# Mutating a minibinder against a Kineosporia DUF1990 protein

The starting design is a helical minibinder of 68 residues, modelled with its second and third helices against a DUF1990 family protein from Kineosporia. Every structure and outcome here reflects how a prediction model sees the interface, and none comes from an experiment.

Target sequence: MFTLRPNLPQALAKAEQTVPNEPVDWLKHPPHNAHRLDRTVQLPDRASITECGSALLNWEVHRLAGLRTLASGPAQPGATVVLGMRMGPAWAVAPCRVIEAVQTEQLVAFSYTALPGHPEAGTERFAFVRDERGARFEVSAVSRHVFWGSRLVPFLANFVQGQATEKYLRAGHSLVND

Starting design: MASIIEQLKPREGESMDEQAERIRDILQKLVDDHGLSDDDEEIIAIAGHPIHFGGEPSEEAKEFLENL

In silico complex, binder last:
Amino acid sequence: MFTLRPNLPQALAKAEQTVPNEPVDWLKHPPHNAHRLDRTVQLPDRASITECGSALLNWEVHRLAGLRTLASGPAQPGATVVLGMRMGPAWAVAPCRVIEAVQTEQLVAFSYTALPGHPEAGTERFAFVRDERGARFEVSAVSRHVFWGSRLVPFLANFVQGQATEKYLRAGHSLVND
Amino acid sequence: MASIIEQLKPREGESMDEQAERIRDILQKLVDDHGLSDDDEEIIAIAGHPIHFGGEPSEEAKEFLENL
């Protein structure tokens, strides 16, 4: 949704009354015409997956990425979040529902899917993980533009999505304590 | 009166932040004065972005603004 004056509490209250329009996990079953994006940043070996992951589940990565963020609670299945991004004179407001979360010593991850009013349809996953390849932060998304006005400024929508992913990667990396 | 599109264009001596706020205020007044729906507000909120960055809004957005 695009607006001139965002009201995140109202947007969250409305979003809590909605359900996703699409199948809940596009990362597992991507539709044919969806755009896929996978990005990873390596983390120093000192990175704490549990500490970084706790921050992730409390929406700290989204806030550090520069999004105004209001959620019903931590990123657990059923939680609702609304994300606001300033775009010059306007704001994009994106409501999402958490559909999956995992929290172990080696893996903390969650996925959310777009709710009605989101400029995109699809699923996005965020993960702090440690294995034989080392510690890393991963962002994956499968999405399609559903805002009818994206035909008005289609290159803008694609550009904004790419910049958001880079901001997530930098935000996740910045959580690693010295 | 100048057209809505002309009123939104950059002005001499205006910073980028001042321009963004002026554009938003003009568009918000149009929303309020015409009692626009959420869908119509979304159209004009998007139209403000390319004008702010020196581009052109789509023909659909121009036509919508010019027919208010």
């Amino acid at each position: 949704m695009f607006t001139l004056r965002p009201n995140l509490p109202q947007a969250l209250a409305k979003a809590e009354q909605t359900v996703p329009n699409e199948p809940v996990d596009w990362l597992k079953h991507p539709p044919h015409n969806a755009h896929r994006l996978d990005r990873t940043v390596q983390l120093p070996d000192r990175a704490s997956i549990t500490e970084c992951g706790s921050a992730l589940l409390n929406w700290e990565v989204h806030r550090l990425a520069g999004l105004r963020t209001l959620a019903s609670g931590p990123a657990q299945p059923g939680a609702t979040v609304v994300l606001g991004m300033r775009m010059g004179p306007a704001w994009a407001v994106a409501p999402c529902r958490v559909i999956e979360a995992v929290q172990t010593e080696q893996l903390v991850a969650f996925s959310y899917t777009a709710l009605p009013g989101h400029p995109e349809a699809g699923t996005e996953r965020f993960a702090f993980v440690r294995d034989e390849r080392g510690a890393r932060f991963e962002v994956s998304a499968v999405s399609r533009h559903v805002f009818w006005g994206s035909r008005l400024v289609p290159f803008l929508a694609n550009f904004v999505q790419g910049q958001a992913t880079e901001k997530y990667l930098r935000a996740g990396h910045s959580l690693v304590n010295d | 009166m100048a057209s809505i599109i002309e009123q939104l264009k950059p002005r001499e001596g205006e910073s980028m932040d001042e321009q963004a706020e002026r554009i938003r205020d003009i568009l918000q007044k149009l929303v309020d004065d015409h009692g626009l729906s959420d869908d119509d507000e979304e159209i004009i909120a998007i139209a403000g972005h390319p004008i702010h960055f020196g581009g052109e809004p789509s023909e659909e957005a121009k036509e919508f603004l010019e027919n208010l």

On binder helix 2, Ala20, Ile23 and Arg24 meet the target's Gly88–Pro89 loop, while Leu27 and Gln28 rest against target Leu4. On helix 3, Glu41 and Glu42 hydrogen-bond to the target's N-terminal segment, Ile46 touches target Phe2, and His49 reaches target Met87 and Leu156. Each step mutates the working design, meaning the best so far, and is judged against it.

## Step 1: Arg24Ser

Binder Arg24, on helix 2, lies against target Leu4 and Pro89, close to the like charge of target Arg5. With serine, predicted affinity is higher, and the mutation is kept.

Ser24 still touches Pro89 and hydrogen-bonds to its backbone and to Arg5, although binder Gln28 leaves Leu4. Trading charge repulsion for hydrogen bonds probably explains the gain.

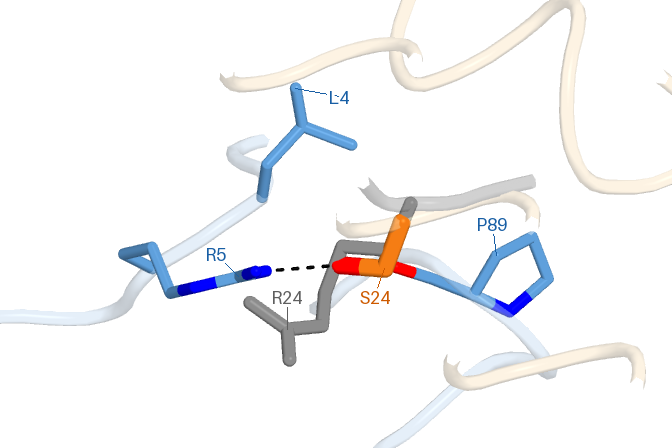
Arg24Ser, with the old side chain gray, the new one orange, and target Leu4, Arg5 and Pro89 blue. Only one of the repeated predictions is pictured each time, with dashes for its possible hydrogen bonds; a bond that most other predictions lack is treated as absent in the text.

## Step 2: Glu42Gly/Ile46Glu

On helix 3 of the working design, Glu42 hydrogen-bonds to the backbone of target Phe2 and touches Phe2 and Phe147. Binder Ile46 meets both rings, plus target Arg151 and Leu152. The pair gives a predicted loss and is dropped.

Gly42 only grazes Phe2, and Glu46 hardly reaches target Ser150. Binder Ser24 and Asp25 also lose their polar links to target Arg5. Poorer packing is a likely cause, though neither mutation is isolated.

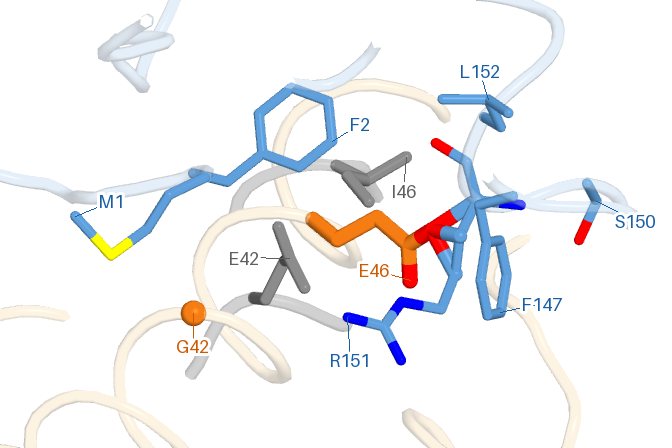
Glu42Gly/Ile46Glu near target Phe2, Phe147, Ser150, Arg151 and Leu152.

## Step 3: His52Tyr

Binder His52, on helix 3, rests on target Pro89. The tyrosine variant is less likely to bind, by the model, so histidine stays.

Tyr52 touches target Gly88 as well as Pro89. The contacts do not explain the loss, but they show that touching more residues need not help.

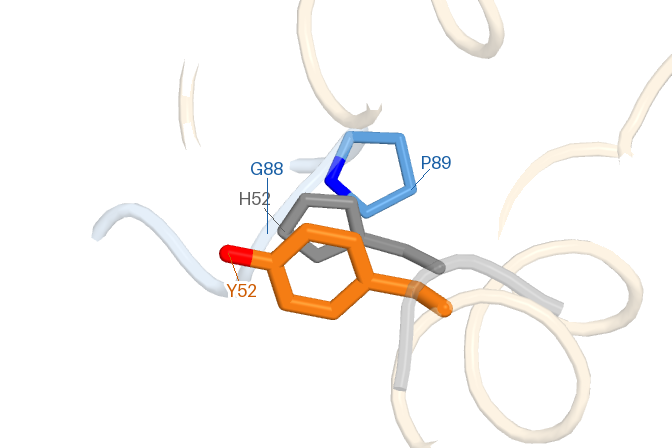
His52Tyr beside target Gly88 and Pro89.

## Step 4: Leu27Asn

Binder Leu27 makes a hydrophobic contact from helix 2 to target Leu4. Predicted affinity is far lower with asparagine, and leucine is retained.

The model cannot place this variant with confidence. A polar amide is presumably a poor partner for the target's leucine, whose side chain offers no hydrogen bonds to replace those made with water.

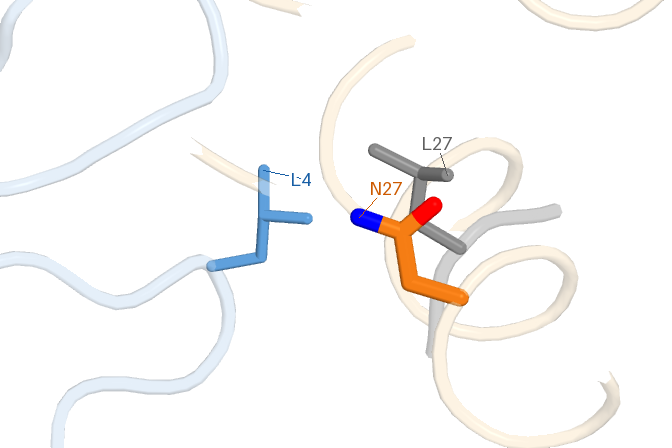
Leu27Asn beside target Leu4.

## Step 5: Leu27Val/Glu42Phe

This step alters both binder Leu27, against target Leu4, and binder Glu42, which bonds to the target's Phe2 backbone and touches its Phe147. The result is a large predicted loss, and neither mutation is kept.

No reliable arrangement emerges. Valine may be too short to reach Leu4, and a phenylalanine side chain cannot make the hydrogen bond, so either or both could be responsible.

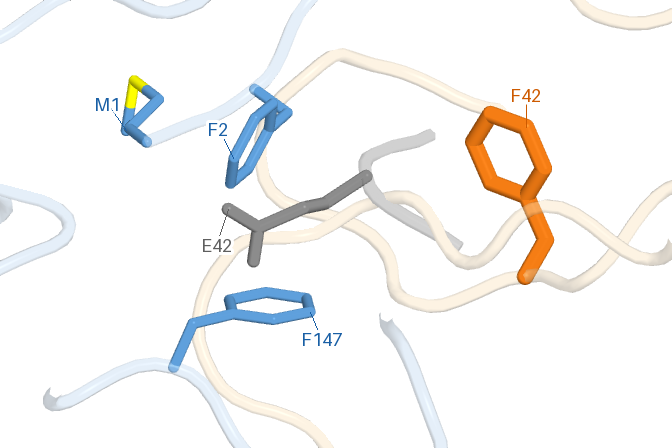
Glu42Phe laid onto the earlier design's pose, near target Met1, Phe2 and Phe147.

## Step 6: Glu41Met

From helix 3, binder Glu41 hydrogen-bonds to target Thr3 and the backbone of target Leu4. Methionine is predicted to be strongly deleterious and is discarded.

The binder's placement becomes uncertain. Methionine has similar reach but no carboxylate, which suggests that these hydrogen bonds help anchor the helix.

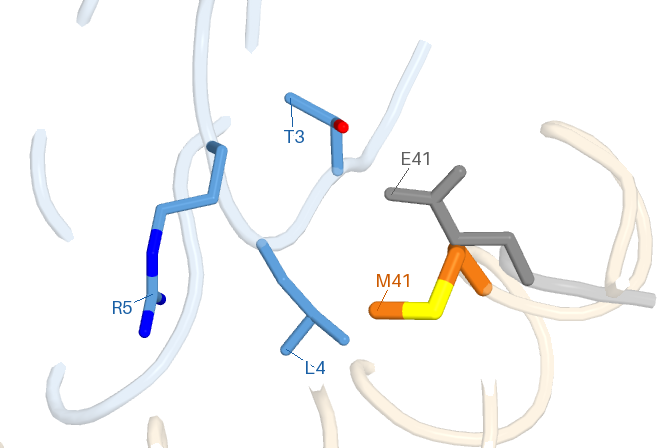
Glu41Met overlaid on the earlier design's pose, with target Thr3, Leu4 and Arg5.

## Step 7: His52Phe

Binder His52, against target Pro89, now becomes a nonpolar aromatic residue. Predicted affinity is lower, leaving the working design unchanged.

Like tyrosine, Phe52 touches target Gly88 and Pro89; elsewhere, binder Ser24 loses its hydrogen bond to target Arg5. The two substitutions suggest that histidine's smaller ring suits this loop better.

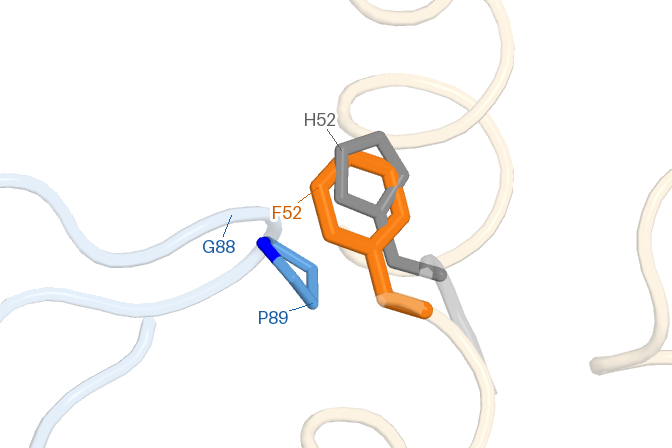
His52Phe next to target Gly88 and Pro89.

## Step 8: Glu42Asn

A shorter, uncharged side chain replaces binder Glu42, which bonds to the target's Phe2 backbone and lies against its Phe2 and Phe147. A predicted loss follows, so glutamate remains.

Asn42 preserves the bond and the Phe2 contact but misses Phe147, and binder Glu41 loses its bond to the backbone of target Leu4. The shorter reach may disturb how the helix lines up with the target's N-terminal strand.

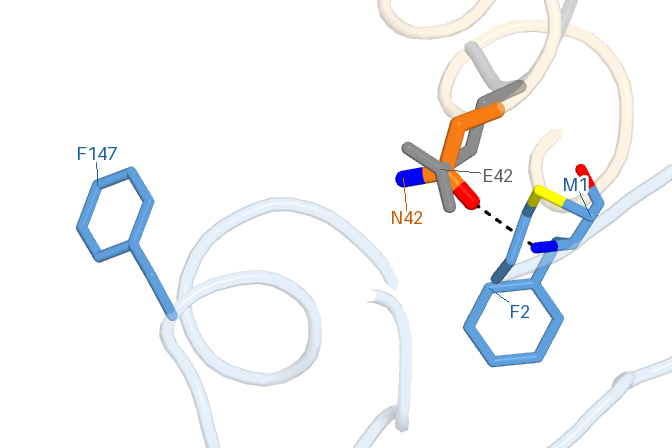
Glu42Asn with target Met1, Phe2 and Phe147.

## Step 9: Glu42Lys/Ile46Leu

The charge is reversed at binder Glu42, the partner of the target's Phe2 backbone. Binder Ile46, touching target Phe2, Phe147, Arg151 and Leu152, becomes its isomer. By the model, this variant is less likely to bind, and it is set aside.

Lys42 touches only Phe147, while Leu46 meets target Phe2, Phe147 and Trp148. Binder Ala45 leaves target Thr3. The missing hydrogen bond may matter, but its effect cannot be separated from the repacking.

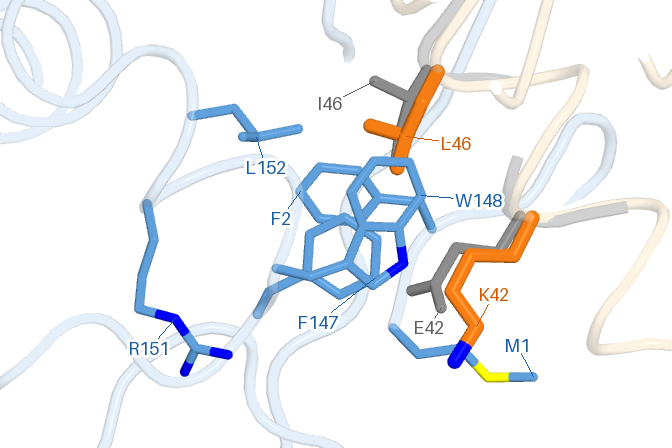
Glu42Lys/Ile46Leu among target Phe2, Phe147, Trp148, Arg151 and Leu152.

## Step 10: Glu42Leu/His49Ile

Two polar residues on binder helix 3 become aliphatic: Glu42, at target Phe2 and Phe147, and His49, at target Met87 and Leu156. The pair is predicted to be about neutral and is not carried forward.

Leu42 touches both rings without the backbone hydrogen bond. Ile49 meets target Phe2, Met87 and Ala90. Binder Glu41, His52 and Phe53 gain packing with target Leu4, Gly88 and Met87, respectively, while binder Ala45 loses target Thr3. A gain at one position might offset a loss at the other, or both might matter little.

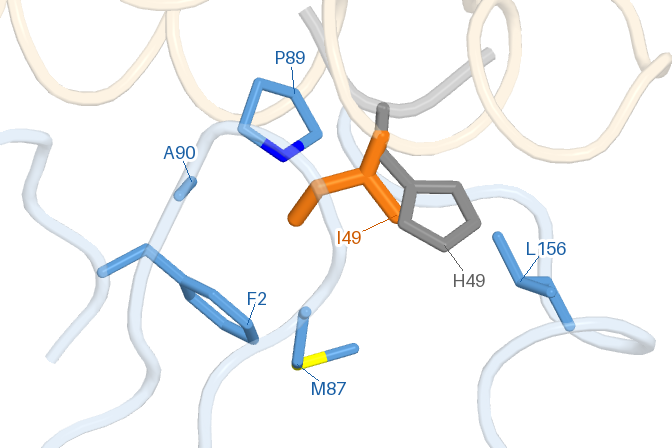
His49Ile with target Phe2, Met87, Pro89, Ala90 and Leu156.

## Step 11: Glu41Phe/Ile46Leu

Binder Glu41, bonded to target Thr3 and Leu4, changes together with binder Ile46, which sits by target Phe2 and Phe147. Predicted affinity falls sharply, and the pair is rejected.

The model settles on no trustworthy complex. Since Leu46 allows one in step 9 and Met41 does not in step 6, losing the Glu41 carboxylate is the likelier cause.

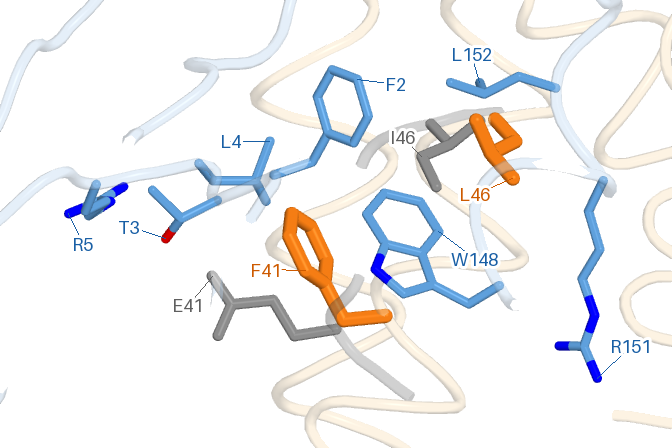
Glu41Phe/Ile46Leu near target Phe2, Thr3, Leu4, Trp148 and Arg151.

## Step 12: Glu42Pro/Glu60His

Binder Glu42 bonds to the backbone of target Phe2, and binder Glu60, on helix 4, forms a salt bridge with target Arg151. Mutating both brings a large predicted loss, so both glutamates stay.

The modelled interface is too uncertain to read. Proline can distort a helix, and mostly neutral histidine cannot replace an acid in a salt bridge; either could contribute.

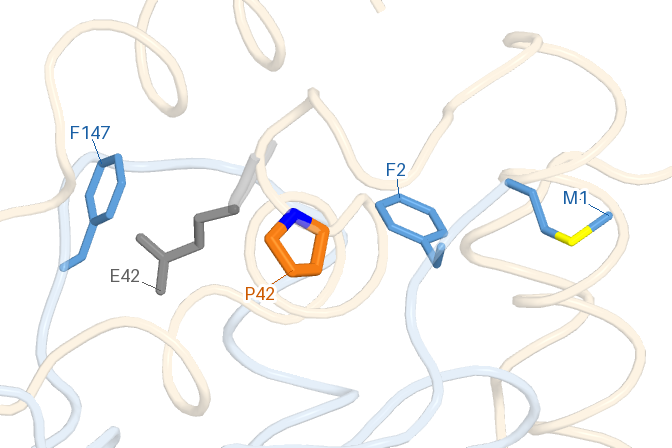
Glu42Pro beside target Met1, Phe2 and Phe147.

## Step 13: Glu41Leu

Leucine takes the place of binder Glu41, the hydrogen-bond partner of target Thr3 and Leu4. The model finds this variant much less likely to bind, and it is dropped.

Again there is no dependable placement. Methionine, phenylalanine and leucine differ in shape but are all nonpolar, pointing to a need for hydrogen bonding here.

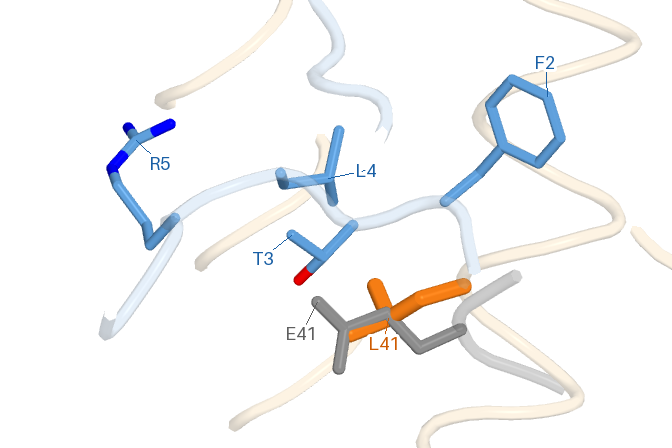
Glu41Leu laid onto the earlier design's pose, with target Phe2, Thr3, Leu4 and Arg5.

## Step 14: Ile44Leu

Binder Ile44, on helix 3, only brushes target Leu4. Leucine is predicted to be deleterious and is not adopted.

Leu44 makes no consistent contact with the target. So small a contact change explains little, and the altered branching may instead affect the binder's own packing.

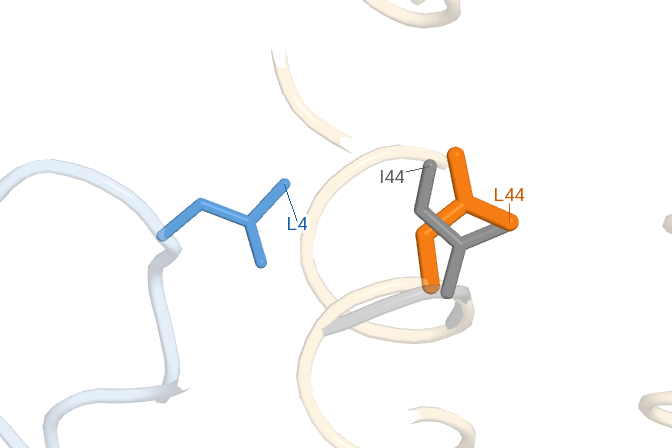
Ile44Leu near target Leu4.

## Step 15: Ala20Gln/Gln28Arg

On binder helix 2, Ala20 touches target Gly88, and Gln28 now lies against target Arg5. These mutations yield a predicted gain and join Ser24 in the working design.

Gln20 reaches target Arg86 as well as Gly88. Arg28 lies along target Leu4 and Arg5, despite the like charge. Binder Glu21 and Asp32 gain salt bridges to Arg86 and Arg5, respectively, while binder Ser24 and Asp25 lose their links to Arg5. The added packing and new bridges plausibly outweigh the repulsion, but neither mutation can be credited alone.

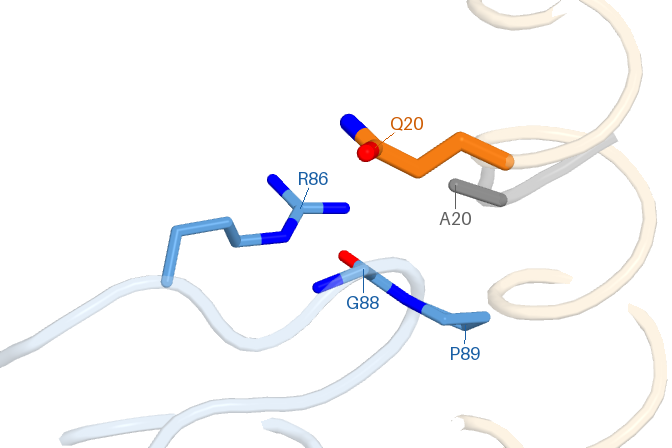
Ala20Gln with target Arg86, Gly88 and Pro89.

## Step 16: Asp32Phe

Binder Asp32, on helix 2, holds the new salt bridge to target Arg5. With phenylalanine, predicted affinity is far lower, so aspartate stays.

Phe32 finds no lasting target contact. The acid probably matters because it balances the positive charges of target Arg5 and nearby binder Arg28.

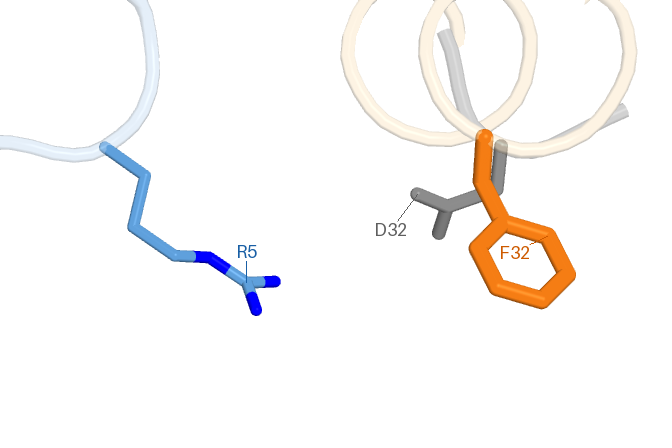
Asp32Phe beside target Arg5.

## Step 17: Gln20Thr/Glu42Gln

Binder Gln20 touches target Arg86 and Gly88. Binder Glu42 bonds to the target's Phe2 backbone and now lies against its Phe2 and Trp148. The combination is predicted to be strongly deleterious and is discarded.

Thr20 retains only Gly88, and binder Glu21 loses its salt bridge to Arg86. Gln42 keeps its contacts and adds target Phe147. This points toward position 20, although removing the charge at 42 could also be costly.

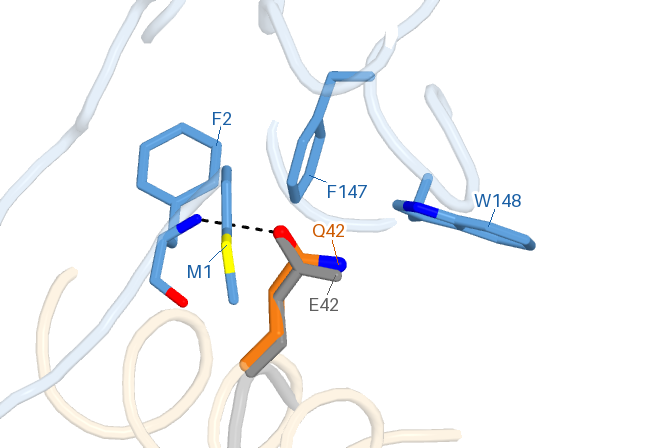
Glu42Gln with target Met1, Phe2, Phe147 and Trp148.

## Step 18: Ile46Phe/His49Ile

On helix 3 of the working design, Ile46 touches target Phe2 and Arg151, and His49 touches target Met87 and Phe155. Predicted affinity is higher with the pair, and both mutations are kept.

Phe46 meets target Phe2 and Gly149, while Ile49 meets target Phe2, Met87 and Ala90, as in step 10. Binder Pro50 and Phe53 gain contacts with target Leu152 and Met87, respectively, though binder Ala45 leaves the target's N-terminal segment. Fuller hydrophobic packing around Phe2 and Met87 is the likely benefit, with each mutation's share unknown.

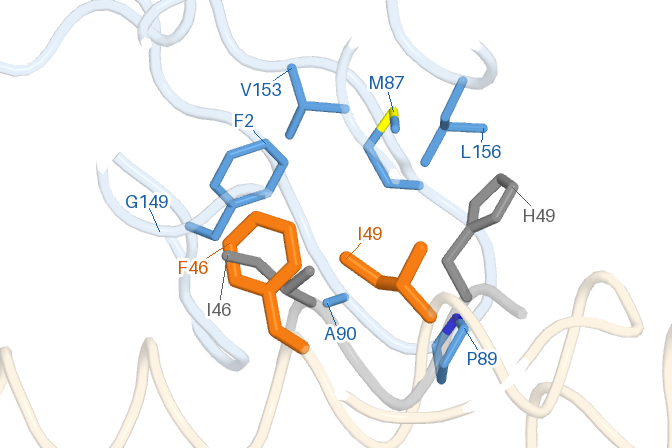
Ile46Phe/His49Ile among target Phe2, Met87, Ala90, Gly149 and Leu156.

## The resulting design

The best design overall is Ala20Gln/Arg24Ser/Gln28Arg/Ile46Phe/His49Ile. Its interface is modelled with confidence, and its predicted affinity is far higher than that of the starting design.

Final sequence: MASIIEQLKPREGESMDEQQERISDILRKLVDDHGLSDDDEEIIAFAGIPIHFGGEPSEEAKEFLENL

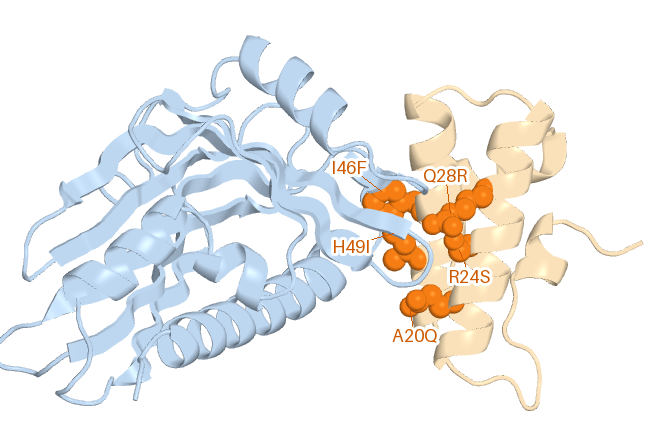
The whole final complex, with the target pale blue, the binder pale orange, and side chains that differ from the start as orange spheres.

## What this target wants from a binder

The predictions favor a binder that grips the target's N-terminal segment with both hydrogen bonds and nonpolar packing. Binder Glu41 bonds to target Thr3 and the Leu4 backbone, binder Glu42 bonds to the target's Phe2 backbone, and binder Leu27 and Ile44 cover Leu4. Near target Arg5, they favor an acid at binder position 32 and a small polar serine over arginine at 24.

Around target Phe2, Met87 and Ala90, the model prefers the hydrophobic binder pair Phe46 and Ile49. It also favors the long side chains of binder Gln20 and Arg28 together, reaching target Arg86 and Leu4, and histidine at binder position 52 beside target Pro89.

The clearest things to avoid in the binder are nonpolar residues at 41, asparagine at 27 and phenylalanine at 32, all large predicted losses. Larger rings at 52, asparagine at 42 and leucine at 44 are also disfavored, though less strongly.